Side-chain recognition between a nanobody and a MarR family regulator

The site on this MarR family transcriptional regulator from Halorubrum posed a problem of mixed chemistry. Its helices and loops set small and aliphatic side chains among amides, acids and arginines, so a binder had to cover nonpolar surface while accommodating the polar groups beside it.

Target sequence: MDRINKTDFKILEALADGERNIAANIALEIDANRGYINNRFSYLLSRDLVQRVGPKERSGLYQITEKGEVAVEHKQKYINDTVDNFESFVEDRLSEQTDSG

Starting nanobody sequence: DVQLVESGGGLVQAGGSLRLSCAASGFTFSDYNMYWGRQAPGKGREWVSGIIADGDIAAYASSVKGRFTISRDNAKNTLYLQMNNLKPEDTALYYCVKDPFPADDDSTDDSAEFYWGQGTQVTVSS

Predicted complex (target, then binder):
């Protein structure tokens, strides 16, 4: 079963300012393999942690989602292994944010 | 036969400006996102900036944002980096960098690597 990993957090943190960015900029920034970064973006898309943006769908431009922002906010719980299912925790916290907002 | 030839480096005083150029050949330049990287003495390679294939959108490392501007001229197969308000910490070998994949390609081939040119030296004196 795929889980969010350290590379995924580096990607999300690189997008945490909410600005659009190119996937390959992030690969270069975090010194990661170019094809591996596309693999991780595919995973992050499937979990709704990032979204495609830009003038063309396939421009290689991405933004963090609200779910991705919640995941970054609670990174320490992942690192400290203090929750059983981190993604479920993130989804619960996201529901609390959208309900309160 | 991909070739990236950087030029425009040199010695400049702090506060000064330089414009780097990268002449690209051996591929369809307008199909690829392009980047600048650099390597300071005794440090690893660092991403500086990137620009999408049609030139509309660029991103920058926080250390250079507001001072550096990436641009491209697809008719001339040339990538540029305008560097203003240069600081001693900008001293580095600057590389033009090509994505291994075209801009509209989401390949996961992990054997493909970024292509780095030979670089052009920028030295900023105080």
């Amino acid at each position: 079963m795929d889980r969010i990993n350290k590379t995924d957090f580096k990607i999300l943190e690189a997008l945490a300012d909410g600005e659009r960015n190119i996937a390959a900029n992030i690969a270069l920034e975090i010194d990661a393999n170019r094809g591996y970064i596309n693999n991780r973006f595919s995973y992050l898309l499937s979990r709704d942690l990032v979204q495609r943006v830009g003038p063309k769908e396939r421009s290689g431009l991405y933004q963090i989602t609200e779910k991705g922002e919640v995941a970054v906010e609670h990174k320490q719980k992942y690192i400290n292994d203090t929750v059983d299912n981190f993604e479920s925790f993130v989804e619960d916290r996201l529901s609390e944010q959208t309900d309160s907002g | 036969d991909v070739q990236l030839v950087e030029s425009g480096g040199g010695l400049v005083q702090a506060g000064g400006s330089l414009r780097l150029s990268c002449a690209a050949s051996g591929f369809t330049f307008s199909d690829y996102n392009m980047y600048w990287g650099r390597q300071a003495p005794g440090k690893g390679r660092e991403w500086v900036s990137g620009i999408i294939a049609d030139g509309d959108i660029a991103a920058y490392a926080s250390s250079v944002k507001g001072r550096f501007t990436i641009s491209r001229d697809n008719a001339k197969n040339t990538l540029y980096l305008q560097m203003n308000n240069l600081k001693p910490e900008d001293t580095a070998l600057y590389y033009c960098v090509k994505d291994p994949f075209p801009a509209d390609d989401d390949s996961t081939d992990d054997s493909a690597e970024f292509y780095w040119g030979q670089g052009t030296q920028v030295t900023v004196s105080s």

Residues are numbered sequentially along each chain, without an antibody numbering scheme. All structures and binding changes described here were computed, and none was measured. Replacements were always made in the binder, and each candidate was compared with the current lead, initially the starting design.

1. The first candidate carried tyrosine in place of Ala103 and serine in place of Phe114, both in CDR3. The alanine had grazed target Arg58, Ser59 and Gly60, while the phenylalanine lay against Ala24, Ala27, Leu28 and Arg34. The complex was predicted to form less readily, and the lead stood. No reliable binding geometry emerged. Serine probably left the nonpolar patch uncovered, although the tyrosine may also have interfered.

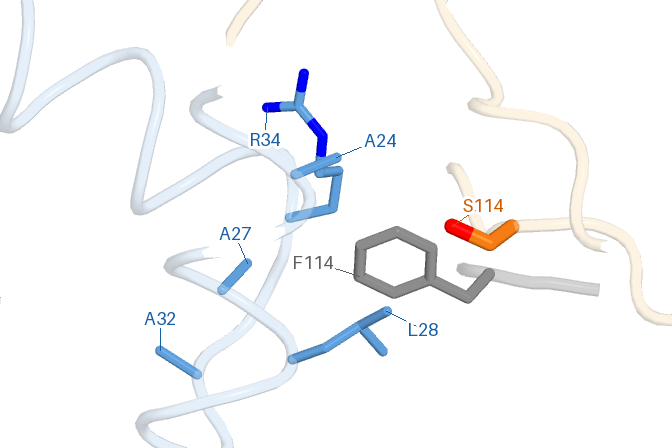
Serine in place of Phe114 near target Ala24, Ala27, Leu28 and Arg34, with the old side chain gray, the new one orange and target residues blue. These views use one predicted model apiece and draw its polar contacts as dashes; the description keeps to bonds found in a majority of the models.

2. Glycine was put in place of Asp56 in CDR2, which had no persistent target contact, and proline in place of Asp110 in CDR3, whose backbone hydrogen-bonded to target Asn33. Predicted binding improved, and this became the current lead. Pro110 kept the backbone bond, and Gly56 made no lasting contact. Elsewhere, binder Asn33 bonded to the backbone of target Ser59, Ile52 reached target Pro55, and Ala59 met target Asn21. Proline may have stiffened the loop, but glycine's flexibility or the removal of two charges could also have contributed.

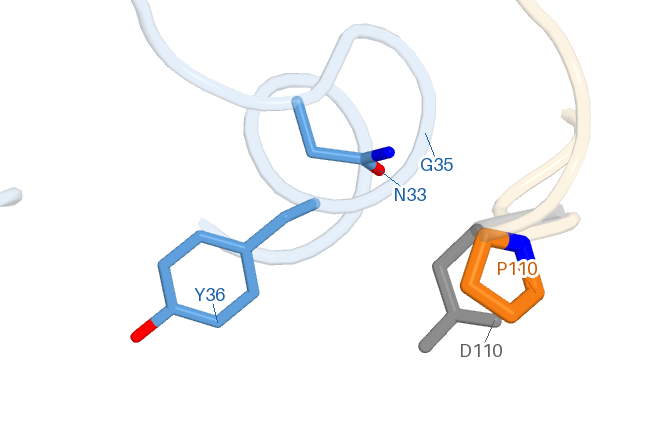
Proline in place of Asp110 near target Asn33, Gly35 and Tyr36.

3. This candidate had isoleucine in place of binder Asn33 in CDR1 and valine in place of Gly50 in CDR2. The asparagine had bonded to the backbone of target Ser59, and the glycine had brushed Ile22 and Asn25. The computed verdict was strongly unfavorable, and neither replacement was kept. The model could not place the binder reliably. Isoleucine lacked the hydrogen-bonding amide, and valine may have crowded a close approach.

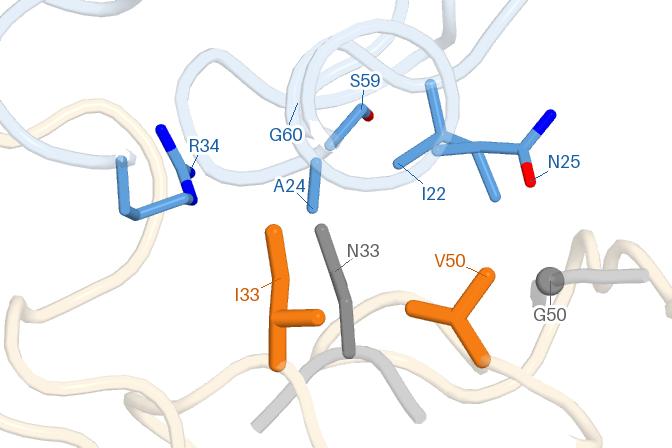
Isoleucine in place of binder Asn33 and valine in place of Gly50, near target Ile22, Asn25 and Ser59.

4. In CDR3, glutamate stood in place of Asp99, the salt-bridge partner of target Arg34, and valine in place of Asp109, which lightly touched target Asn33 and Gly35. Modelled binding was greatly diminished, so the lead remained. The arrangement of the complex was uncertain. Glutamate preserved the charge, but its extra methylene may have misaligned the carboxylate, or the loop may have depended on Asp109.

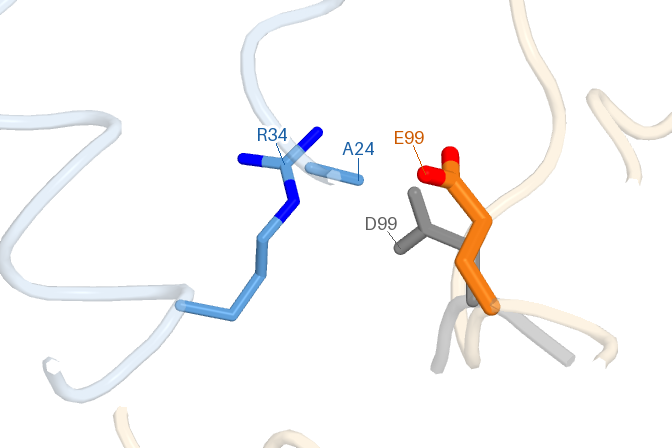
Glutamate in place of Asp99 near target Ala24 and Arg34.

5. Lysine in place of Ile57 in CDR2 was paired with glycine in place of Pro110. The isoleucine had rested on target Arg20 and Leu61, and the proline's backbone had bonded to target Asn33. Binding was expected to be weaker than the current lead's, and the pair was dropped. Gly110 retained the bond, but Lys57 touched only Leu61. The binder also lost contacts with target Ser59, Ile22 and Pro55. Repulsion between lysine and Arg20, or a looser CDR3, could have been responsible.

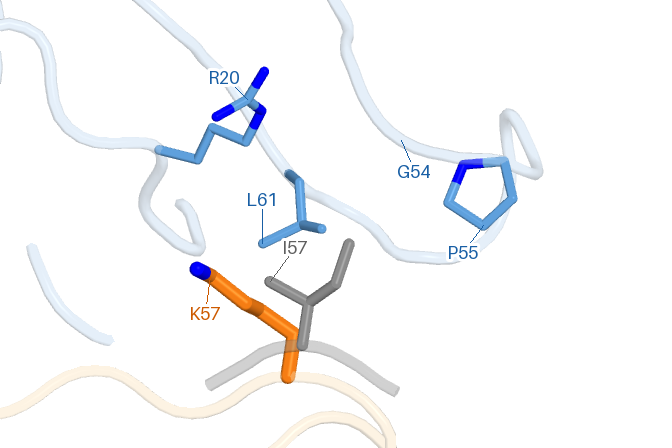
Lysine in place of Ile57 near target Arg20, Pro55 and Leu61.

6. Tyrosine was tried in place of Ile57, the neighbor of target Arg20 and Leu61, with valine in place of Phe114, which covered target Ala24, Ala27, Leu28 and Arg34. The complex was predicted to assemble less readily, leaving the lead unchanged. Tyr57 kept both contacts and added a hydrogen bond to the Arg20 backbone, whereas Val114 reached only Leu28. The lost coverage plausibly outweighed the new bond.

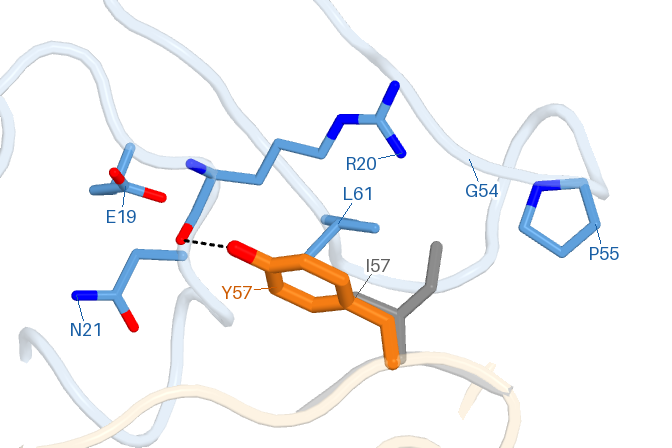
Tyrosine in place of Ile57 near target Glu19, Arg20 and Leu61.

7. Serine in place of Asp99 altered the partner of target Arg34, and valine in place of Pro110 altered the residue whose backbone bonded to target Asn33. Predicted binding was severely impaired, and both were discarded. No dependable complex was obtained. Serine could not form the salt bridge and valine lacked proline's ring constraint, so either might have accounted for the decline.

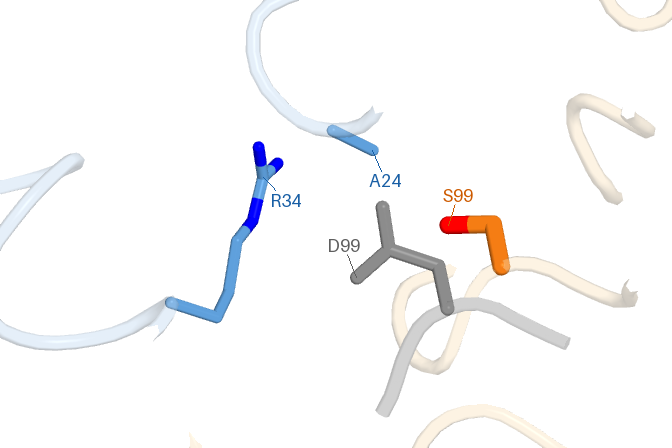
Serine in place of Asp99 near target Ala24 and Arg34.

8. The next candidate placed glutamine in place of Phe101 and isoleucine in place of Thr108, both in CDR3. The ring had lain over target Arg34 and Gly35, and the threonine against Asn38 and Asn39. The model judged the pair highly unfavorable for binding, and the lead stood. The binder's position was unresolved. Glutamine gave up a broad aromatic face, while isoleucine presumably suited the two amides less well than a small polar residue.

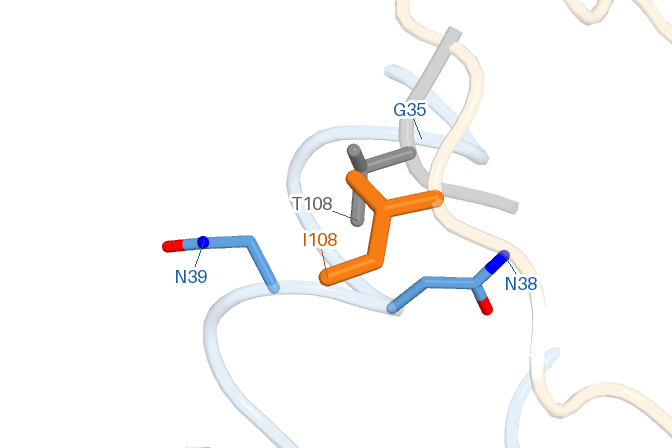
Isoleucine in place of Thr108 near target Gly35, Asn38 and Asn39.

9. Tyrosine in place of Ile57, beside target Arg20 and Leu61, was now combined with tryptophan in place of Phe101, over target Arg34 and Gly35. Computed binding was enhanced, making this the current lead. Both residues kept those contacts, and Tyr57 again bonded to the Arg20 backbone. The backbone of Gly50 gained a bond to target Asn25, although Ala59 left target Asn21 and Lys65 lost a salt bridge to target Glu19. Tyrosine's added bond offered a plausible explanation, but tryptophan's share was not separable.

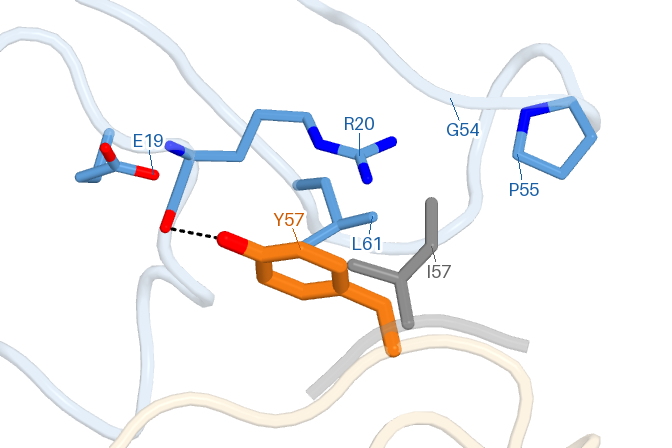
Tyrosine in place of Ile57 near target Arg20, Pro55 and Leu61.

10. Isoleucine returned in place of Tyr57, the residue bonded to target Arg20, alongside tyrosine in place of Phe114, which faced target Ala24, Ala27, Leu28 and Arg34. Expected binding fell far below the current lead's, and the candidate was set aside. It gave no trustworthy structure. Because isoleucine had served in earlier leads, suspicion fell mainly on the new hydroxyl at 114, perhaps ill suited to that largely nonpolar patch.

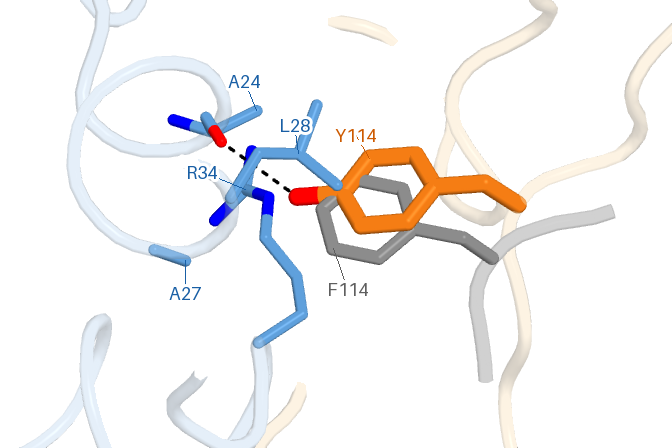
Tyrosine in place of Phe114 near target Ala24, Ala27, Leu28 and Arg34.

11. Leucine was introduced in place of binder Asn33, by then only skimming target Ile22, Ser59 and Gly60, and tyrosine in place of Trp101, which lay on target Arg34 and Gly35. The complex was predicted to form far less readily, so the lead was retained. No convincing binding mode appeared. The earlier contacts did not explain so large a decline, though a hydrophobic residue at 33 had accompanied one before.

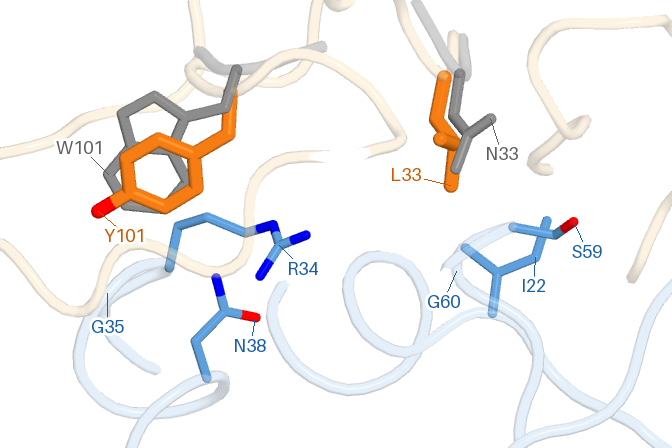
Tyrosine in place of Trp101 and leucine in place of binder Asn33, near target Ile22, Arg34, Gly35 and Ser59.

12. This candidate bore tryptophan in place of Tyr57, which contacted target Arg20 and Leu61, and tyrosine in place of Asp109, which just reached target Gly35. Modelled binding was badly impaired, and neither was adopted. The docking geometry remained doubtful. The indole may have been too bulky, or Asp109 may have supported the loop in a way its sparse contacts concealed.

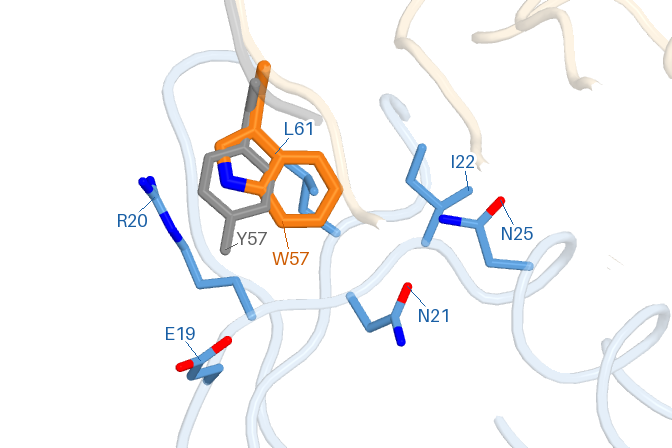
Tryptophan in place of Tyr57 near target Glu19, Arg20 and Leu61.

13. Phenylalanine in place of Ile52 in CDR2 was joined by aspartate in place of Thr108. The isoleucine had fitted against target Ile22 and Leu61, and the threonine against Asn38 and Asn39. The predicted effect on binding was very unfavorable, and the lead stayed. The model settled on no clear arrangement. A rigid ring may have overfilled the aliphatic contact, and a carboxylate may have been costly to desolvate.

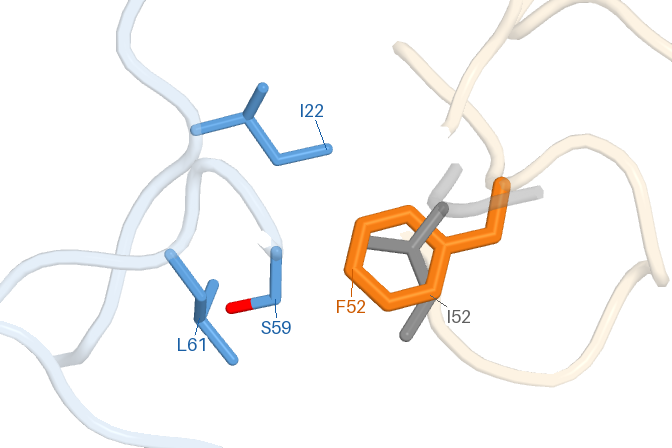
Phenylalanine in place of Ile52 near target Ile22, Ser59 and Leu61.

14. Aspartate was installed in place of Tyr57, bonded to the backbone of target Arg20, and leucine in place of Phe114, which spanned target Ala24, Ala27, Leu28 and Arg34. Computed binding was sharply diminished, and the pair was rejected. Asp57 exchanged the backbone bond for a salt bridge with Arg20, while Leu114 missed both alanines. Binder Tyr35 lost target Leu28, and Trp47 and Gly50 lost their bonds to target Asn25. The new ion pair apparently could not offset these losses.

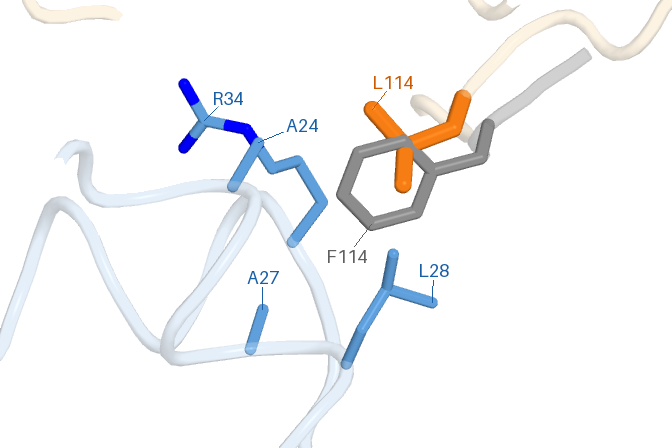
Leucine in place of Phe114 near target Ala24, Ala27, Leu28 and Arg34.

15. Leucine in place of Gly50, whose backbone bonded to target Asn25, accompanied tyrosine in place of Pro100, a CDR3 residue resting on target Arg34. Binding was expected to be much weaker than the current lead's, and both were abandoned. The complex could not be modelled with assurance. Like valine before it, leucine may have found no room at 50, though losing the proline could also have reshaped CDR3.

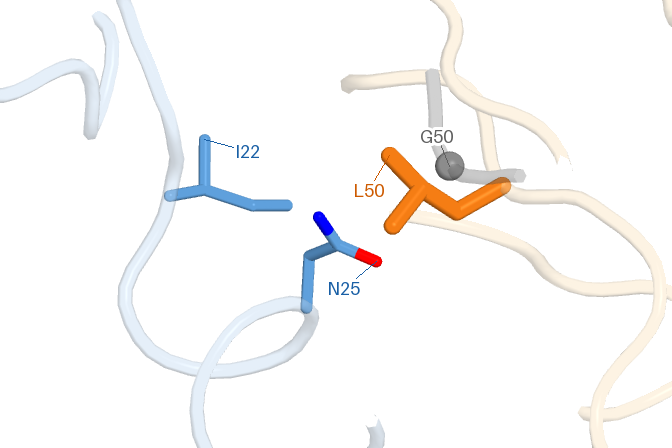
Leucine in place of Gly50 near target Ile22 and Asn25.

16. Isoleucine was put in place of Tyr35 in CDR1, which touched target Ile22, Ala24, Asn25 and Leu28, and phenylalanine in place of Trp101, over target Arg34 and Gly35. The complex was predicted to form far more readily, and this became the current lead. Ile35 touched only Ala24 and Leu28, while Phe101 kept tryptophan's contacts. The hydrogen bond from framework Trp47 moved from target Asn25 to Glu29, Gly50 lost its bond, and Ile52 left target Leu61. Binder Asn33 and Ala59 met target Ile22 and Asn21, respectively. A compact aliphatic residue may have seated the helix better, although the restored phenylalanine could have shared the credit.

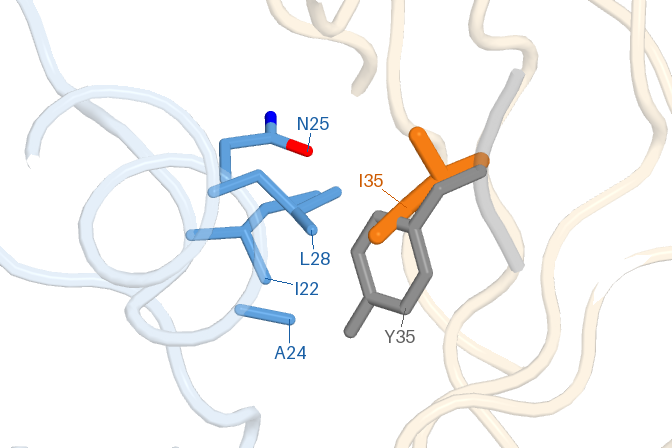
Isoleucine in place of Tyr35 near target Ile22, Ala24, Asn25 and Leu28.

Candidate 16 was the best overall, with a confidently modelled interface and predicted binding far stronger than the starting design's. It carried Ile35, Gly56, Tyr57 and Pro110 as its net replacements.

Final nanobody sequence: DVQLVESGGGLVQAGGSLRLSCAASGFTFSDYNMIWGRQAPGKGREWVSGIIADGGYAAYASSVKGRFTISRDNAKNTLYLQMNNLKPEDTALYYCVKDPFPADDDSTDPSAEFYWGQGTQVTVSS

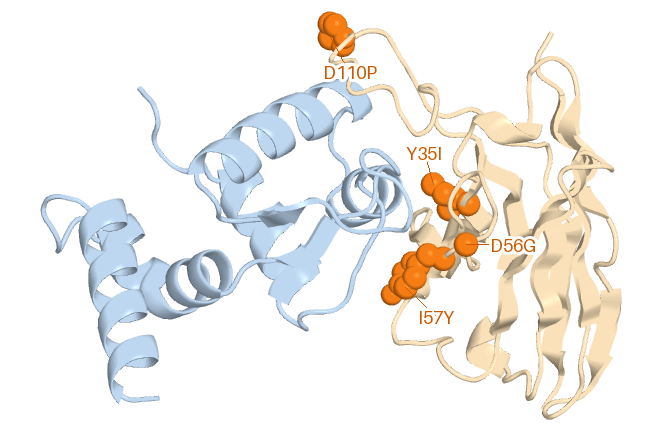
The final complex, with the target pale blue, the binder pale orange and side chains differing from the start as orange spheres.

Because replacements came in pairs, the preferences of individual positions remained inferences. The predictions favored nonpolar coverage of the target helix bearing Ala24, Ala27 and Leu28, supplied by phenylalanine at binder position 114, isoleucine at 35 and tryptophan at 47. Target Arg34 was best served by aspartate at 99, with proline at 100 and phenylalanine at 101 alongside. In CDR2, the favored choices were isoleucine at 52 against target Ile22 and Pro55, and tyrosine at 57 against Arg20 and Leu61, although its backbone hydrogen bond did not appear in the final complex.

Polar contacts completed the predicted interface. Binder Asn33 bonded to target Ser59, Thr108 lay against target Asn38 and Asn39, and Pro110 bonded through its backbone to target Asn33. Binder Asp106 paired with target Arg52 and Arg58, and Lys65 with Glu19, though neither position was varied. The predictions disfavored candidates with smaller or hydroxylated residues at 114, added bulk at 50 or 52, hydrophobic residues at 33, charge or tryptophan at 57, or the loss of Asp99, Thr108, Asp109 or Pro110.